The binder covers a patch of strands and neighbouring loops on a carboxypeptidase regulatory-like domain-containing protein from Chloroflexota. This surface mixes aromatic and aliphatic side chains with exposed backbone and several charged loop residues. The binder is a helical miniprotein of 63 residues. Nothing here is measured experimentally: all structures and effects on binding are computational predictions.

Target sequence: MAELDLRIRTASLGGFVSDAESELPIVGAKIDIVAGPEEFELKRRIKRQGVSEWEWKHRKERIDRTQSRKDGSYYFANLPPGQYHLRCVAQKREFHYEVAEAEGVIVSPIPEDIAPMTNFVLTPVKPE

Starting binder: SQLRKAEALLAQFDQFKNRRQAVYWIRFHVADEEVLERMRRAKSKDEVRRILEEYRDRLRAAQ

A model of the two together, with the target as the first chain:
Amino acid sequence: MAELDLRIRTASLGGFVSDAESELPIVGAKIDIVAGPEEFELKRRIKRQGVSEWEWKHRKERIDRTQSRKDGSYYFANLPPGQYHLRCVAQKREFHYEVAEAEGVIVSPIPEDIAPMTNFVLTPVKPE
Amino acid sequence: SQLRKAEALLAQFDQFKNRRQAVYWIRFHVADEEVLERMRRAKSKDEVRRILEEYRDRLRAAQ
């Protein structure tokens, strides 16, 4: 069953994550949906039924979370139309990045209304 | 429609920093596999834009 190929062709939101200083892609950055339209919130609530906070926090696959790939790209598929609030975090062995957020990100009910990519350019925060 | 999708992608084309970004995002919206294969083989972002323009023009002519 080629579920991933079908999901790739239905991506609702996506973009690239990069380092503000080096301009290099950031692999393994976490992109979370902090808030979404009512239909999305209901889907998330159903997925959480009977799941402890610990299990939910550590779950690998969630409808509200994705990770950037080697080229810095990320996407969410099959999102209900509406307004989304995204949050991007990343860290490396020796430092972390400032948290970045994107608010007012629109998924249109009209498939031909293609939103621009939502990119995250993260500022490294180095100790001392 | 594919025509409106092609037009929307061309209107926002300058958001792509390079060929790879353009092909990555366009793959989610363009249905014609021959067009996508040409884009994969393209040598530059400009060539991807031209391929997409040709596709848009072909779709307009078929209306």

Mutations always refer to the binder. Each mutant is built on and compared with the parent, meaning the best design so far, initially the starting binder.

The mutant p.Ser1Val + p.Ala31Gly is predicted to be harmful. In the parent, Ser1 makes a backbone hydrogen bond with target Glu112, and the loop residue Ala31 only grazes target Arg9. The mutant cannot be placed reliably on the target, and these modest contacts do little to explain why.

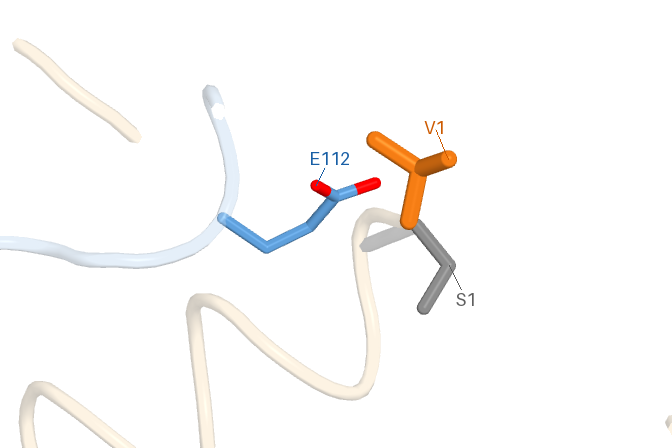
The site of p.Ser1Val beside target Glu112, with the old side chain gray, the new one orange and target residues blue. The close-ups each come from a single predicted structure, whose polar contacts are dashed; some don't hold up in repeat predictions, and the text doesn't count them.

With p.Tyr24Leu + p.Phe28Gln, predicted affinity is lower. Both positions lie on helix 2, where Tyr24 rests on target Phe16 and Ser73, and Phe28 on target Ile8, Ala11 and Tyr75. No dependable binding mode emerges, perhaps because a smaller leucine and a polar glutamine cover this surface less well than aromatic rings.

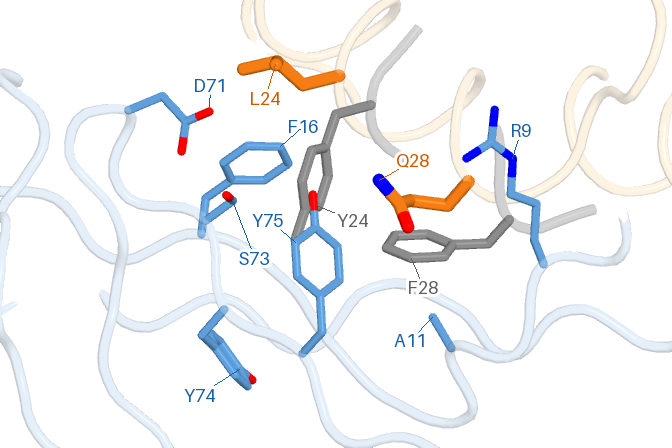
The sites of p.Phe28Gln and p.Tyr24Leu, with target residues including Ala11, Phe16, Ser73 and Tyr75.

The pair p.Gln21Arg + p.Glu33Leu is predicted to be very damaging. Gln21, on helix 2, lies against target Phe16, while Glu33, on helix 3, forms a salt bridge with target Arg9. Leucine cannot make that bridge, and arginine brings length and charge to the Phe16 contact. Either could matter, but the mutant's placement is too uncertain to tell.

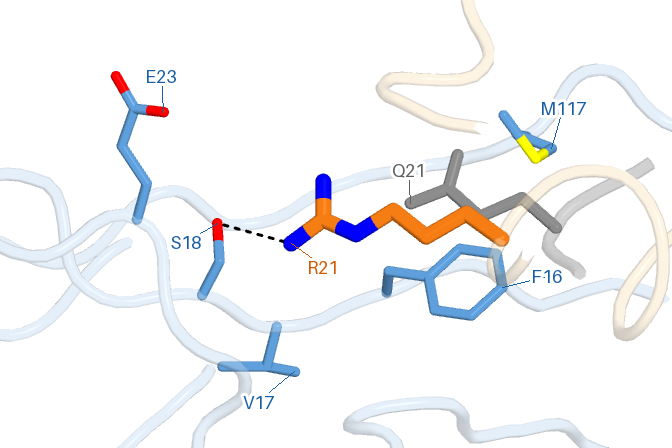
The site of p.Gln21Arg, with target residues including Phe16, Glu23 and Met117.

For p.Lys5Gln + p.Ala31Phe, the predicted effect is harmful. Lys5, on helix 1, lies across target Glu112 and Ile114, and glutamine offers less hydrocarbon to lay against them. Phenylalanine adds bulk to the binder loop near target Arg9. The model finds no convincing complex, leaving the cause open.

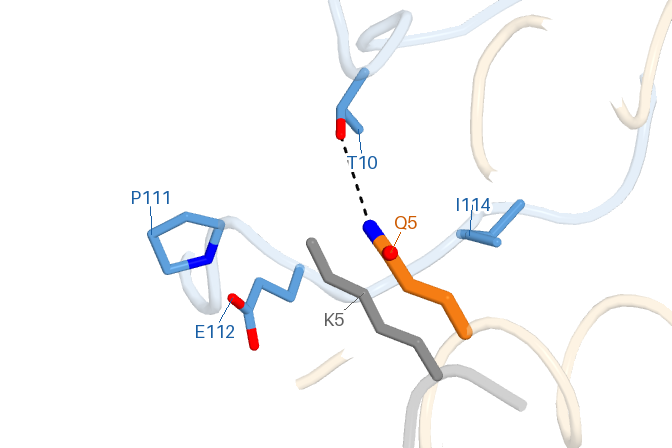
The site of p.Lys5Gln, with target Thr10, Pro111, Glu112 and Ile114.

Combining p.Gln12Met + p.Trp25Tyr gives much lower predicted affinity. Gln12, on helix 1, hydrogen-bonds to the backbone of target Ile114, a role methionine is poorly equipped for. Trp25, on helix 2, spreads over target Leu13, Gly14 and Met117, and tyrosine's smaller ring may leave part of that area uncovered. How the mutant would sit is unresolved.

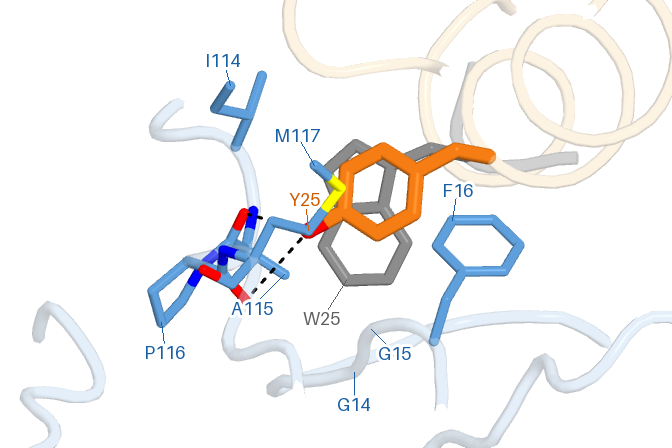
The site of p.Trp25Tyr, with target residues including Gly14, Ile114 and Met117.

The mutant p.Ala8Lys + p.His29Phe is predicted to be strongly advantageous. Ala8, on helix 1, and His29, on helix 2, both touch target Ile114. Lys8 keeps that contact and adds a salt bridge to target Asp113, while Phe29 meets Ile114 with a fully nonpolar ring. Binder Phe28 also gains contact with target Thr10. Charge pairing and better hydrophobic packing are both plausible contributors, though their shares cannot be separated. This mutant becomes the parent, and both mutations carry forward.

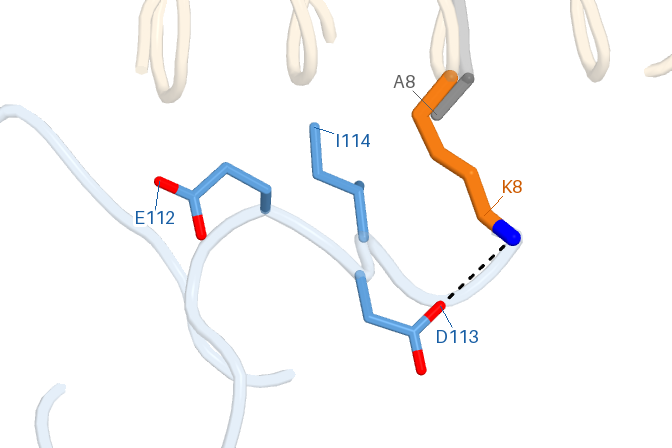
The site of p.Ala8Lys, with target Glu112, Asp113 and Ile114.

Predicted affinity is far lower with p.Lys5Gln + p.Lys17Phe. In the current parent, Lys5 still lies on target Glu112 and Ile114, and Lys17, in the loop after helix 1, forms a salt bridge with target Glu23. The mutant has no trustworthy docked position. Phenylalanine cannot pair with an acid, which may add to any cost of glutamine at position 5.

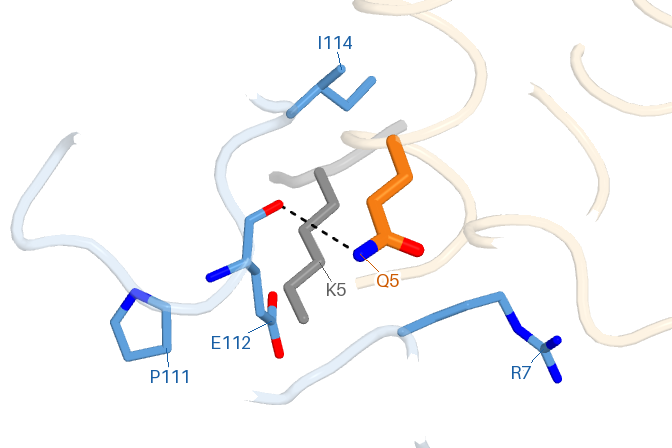
The site of p.Lys5Gln, with target Arg7, Pro111, Glu112 and Ile114.

The combination p.Gln12Lys + p.Glu33Asp is predicted to be very harmful. Gln12 bonds to the backbone of target Ile114 and touches target Pro116; lysine can donate hydrogen bonds but lacks the amide's shape and ability to accept them. Aspartate keeps the charge of Glu33 but may be too short to reach target Arg9. With the mutant's orientation in doubt, both explanations are tentative.

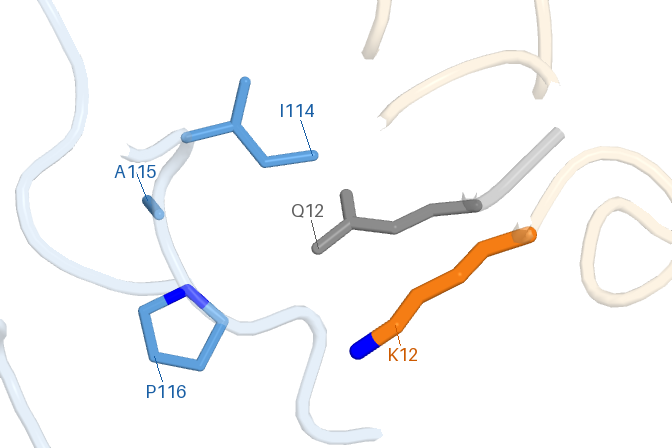
The site of p.Gln12Lys, with target Ile114, Ala115 and Pro116.

Introducing p.Arg20Val + p.Tyr24Leu lowers predicted affinity sharply. Arg20, on helix 2, packs against target Asp71 and forms a salt bridge with it, whereas Val20 makes no lasting contact. Leu24 keeps the contact Tyr24 has with target Phe16 but trades target Ser73 for Asp71.

The effects spread further. Binder Gln12 and Gln15 lose their hydrogen bonds to the target backbone, and binder Trp25 leaves target Ala11 and picks up target Phe16. A new salt bridge from binder Arg4 to target Asp113 evidently does not compensate. Shortening these side chains seems to shift how the whole binder sits.

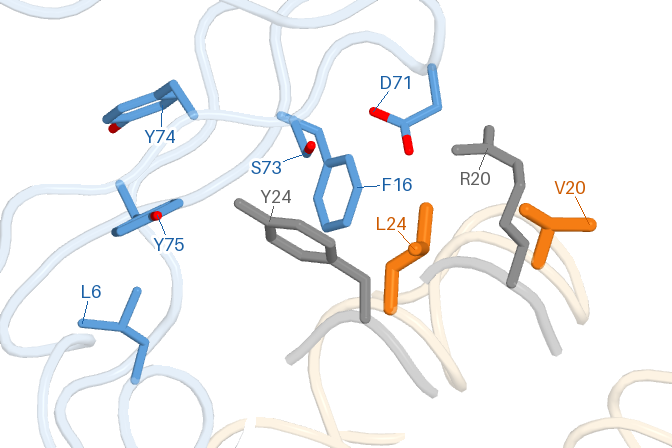
The sites of p.Tyr24Leu and p.Arg20Val, with target residues including Phe16, Asp71 and Ser73.

The mutant p.Gln15Pro + p.Phe28Ile is predicted to be severely damaging. Gln15, at the end of helix 1, touches target Pro116 and Met117 and hydrogen-bonds to the Met117 backbone. Proline has no side-chain amide and can distort a helix, while isoleucine lacks the flat face that Phe28 presents to target Thr10, Ala11 and Tyr75. Either loss might explain why no reliable complex is found.

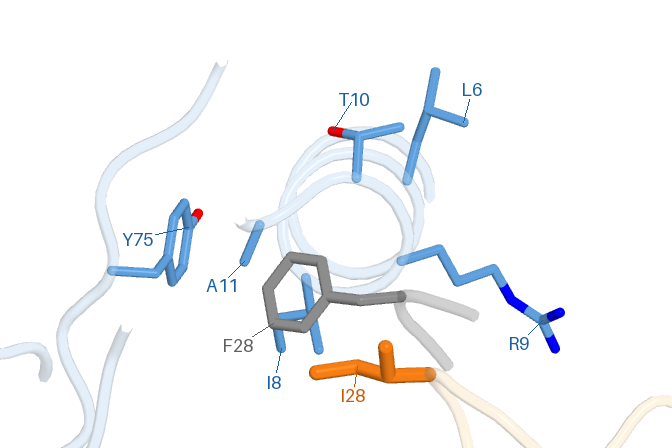
The site of p.Phe28Ile, with target residues including Thr10, Ala11 and Tyr75.

With p.Arg4Thr + p.Lys17Tyr, predicted affinity is much lower. Arg4, on helix 1, rests against target Glu112, and Lys17 pairs with target Glu23. The modelled binding mode becomes uncertain. Both replacements remove a positive charge beside an acidic residue, which may be the cost.

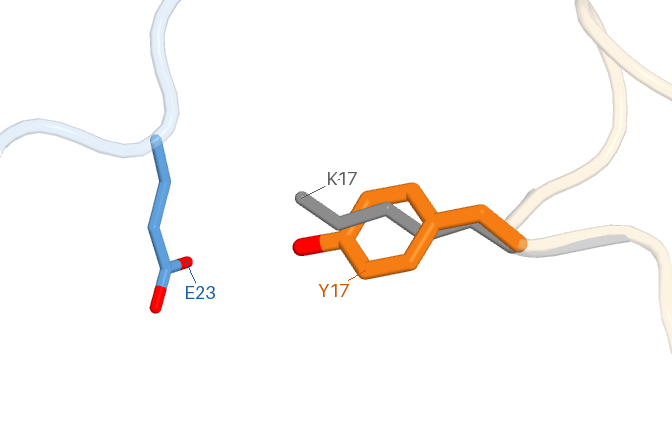
The site of p.Lys17Tyr near target Glu23, with the mutant laid onto the parent's pose.

The pair p.Arg27Leu + p.Glu33Tyr is predicted to be highly harmful. Arg27, on helix 2, only brushes target Arg9, whereas Glu33 forms a salt bridge with it that tyrosine cannot reproduce. The mutant finds no well-defined position. Leucine, aspartate and tyrosine at position 33 all appear in poorer mutants, suggesting that both charge and reach matter, although none is tested alone.

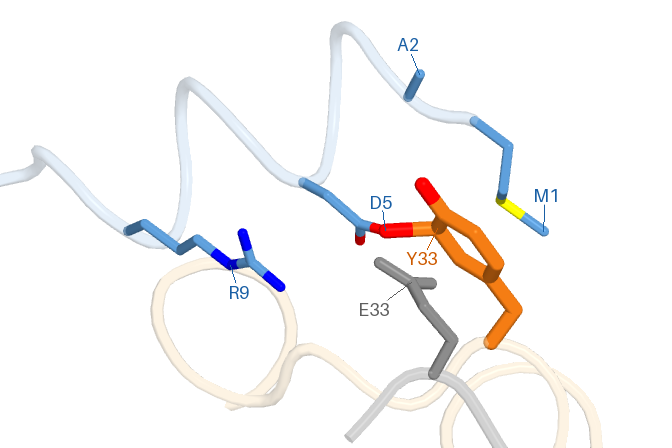
The site of p.Glu33Tyr, with target Met1, Ala2, Asp5 and Arg9.

For p.Gln15Leu + p.Phe29Asn, the prediction is a large fall in affinity. Leucine suits a helix but cannot supply the hydrogen bond from Gln15 to the backbone of target Met117. Asparagine puts a small polar group where Phe29 covers target Ile114. Either mismatch could account for the lack of a credible bound arrangement.

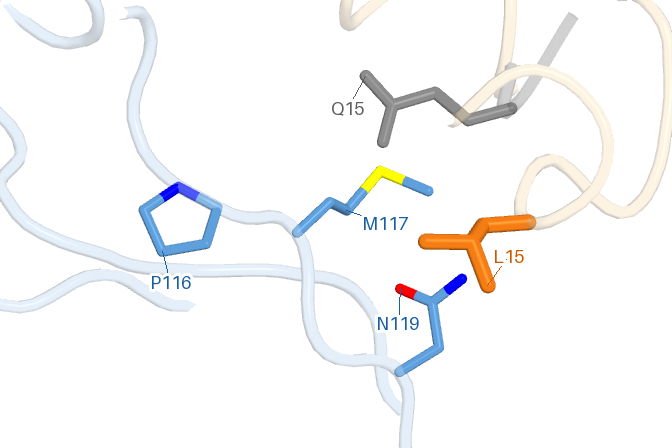
The site of p.Gln15Leu, with target Pro116, Met117 and Asn119.

The mutations p.Leu9Phe + p.Arg20His are together predicted to be very damaging. Leu9, on helix 1, sits against target Ile114, where a larger, rigid ring may not fit. Histidine is shorter than arginine and mostly neutral, so like valine it is a poor substitute in the salt bridge to target Asp71. The mutant's placement is too doubtful to check either idea.

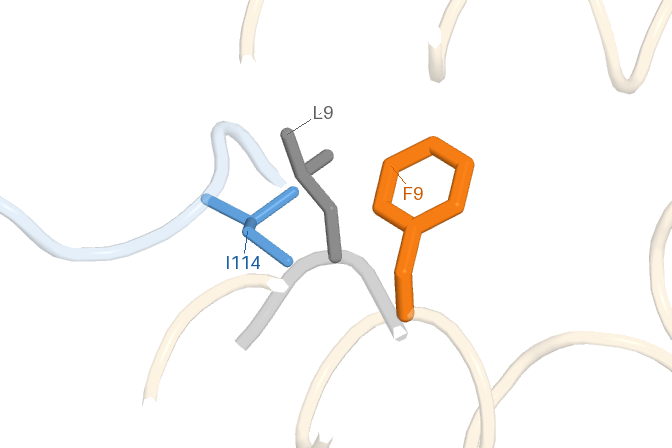
The site of p.Leu9Phe beside target Ile114.

Predicted affinity is far lower for p.Arg4Lys + p.Lys5Ser. In the parent, both residues lie on target Glu112, and Lys5 also reaches target Ile114. Position 4 keeps its charge but loses the broad guanidinium group, and serine removes most of the side chain at position 5. Thinner coverage of this target loop may be why no clear binding mode emerges.

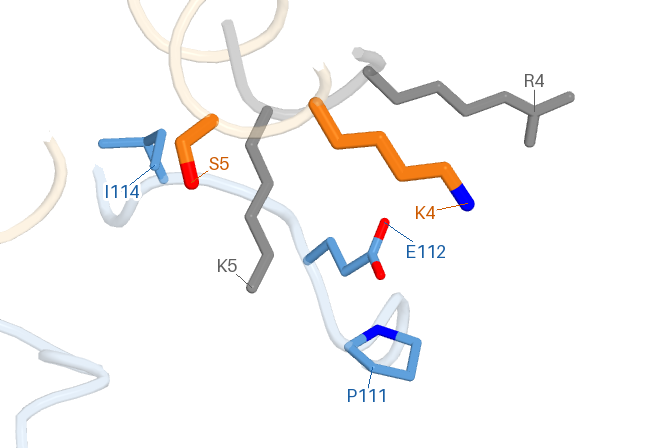
The sites of p.Lys5Ser and p.Arg4Lys, with target Pro111, Glu112 and Ile114.

The mutant p.Lys5Ile + p.Phe16Tyr is predicted to be helpful. Ile5 keeps the contacts of Lys5 with target Glu112 and Ile114, and Tyr16, in the binder's loop, stays on target Met117 as phenylalanine does. Binder Lys8 now packs against target Asp113 as well as pairing with its charge. Set beside the glutamine and serine mutants, this suggests that hydrocarbon surface matters more than charge at position 5, though the added hydroxyl at position 16 could also contribute. Both mutations are kept.

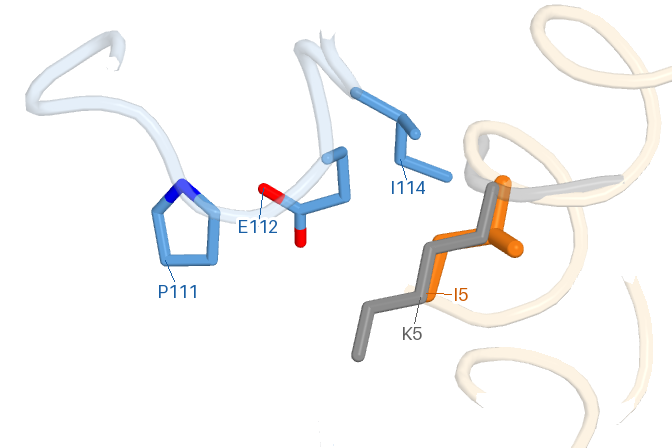
The site of p.Lys5Ile, with target Pro111, Glu112 and Ile114.

The best design overall is p.Lys5Ile + p.Ala8Lys + p.Phe16Tyr + p.His29Phe. Its predicted affinity is much higher than that of the starting binder, and its interface is modelled with confidence.

Final binder: SQLRIAEKLLAQFDQYKNRRQAVYWIRFFVADEEVLERMRRAKSKDEVRRILEEYRDRLRAAQ

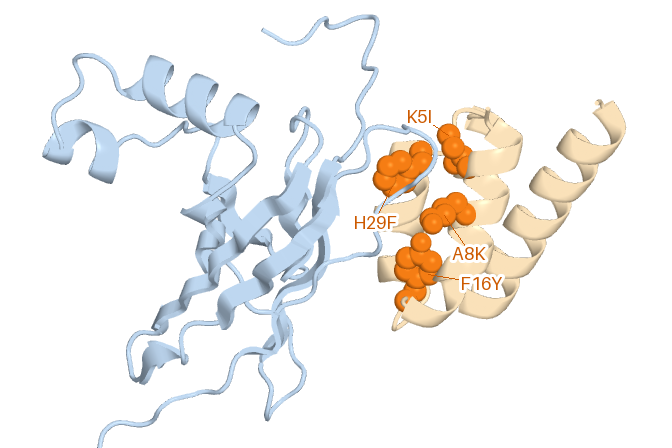
The final complex, with the target pale blue, the binder pale orange and side chains that differ from the start as orange spheres.

Because every mutant carries paired changes, preferences at single positions remain inferences. The predictions favor a nonpolar enclosure for target Ile114, built from binder Ile5, Leu9, Trp25, Phe29 and the hydrocarbon stem of Lys8. At its edge, they favor long basic side chains, with Lys8 paired to target Asp113 and Arg4 against target Glu112. Binder Gln12 and Gln15 supply amides for the backbone of target Ile114 and Met117, and binder Tyr16 lays a ring on Met117.

On helix 2, the predictions favor large aromatics: Tyr24 on target Phe16 and Ser73, with a hydrogen bond to the backbone of target Tyr74; Trp25 over target Ala11, Leu13, Gly14 and Met117; and Phe28 on target Thr10, Ala11 and Tyr75. They also support keeping binder Lys17, Arg20 and Glu33, with more doubt: in the final model Lys17 bonds to the backbone of target Glu23, and the earlier salt bridges of these residues are not seen.

The changes that the predictions disfavor are shrinking the helix 2 aromatics, replacing the backbone-binding glutamines, putting small polar side chains beside target Ile114, and removing the charged side chains around the rim that face an opposite charge, with position 5 the exception where isoleucine serves well.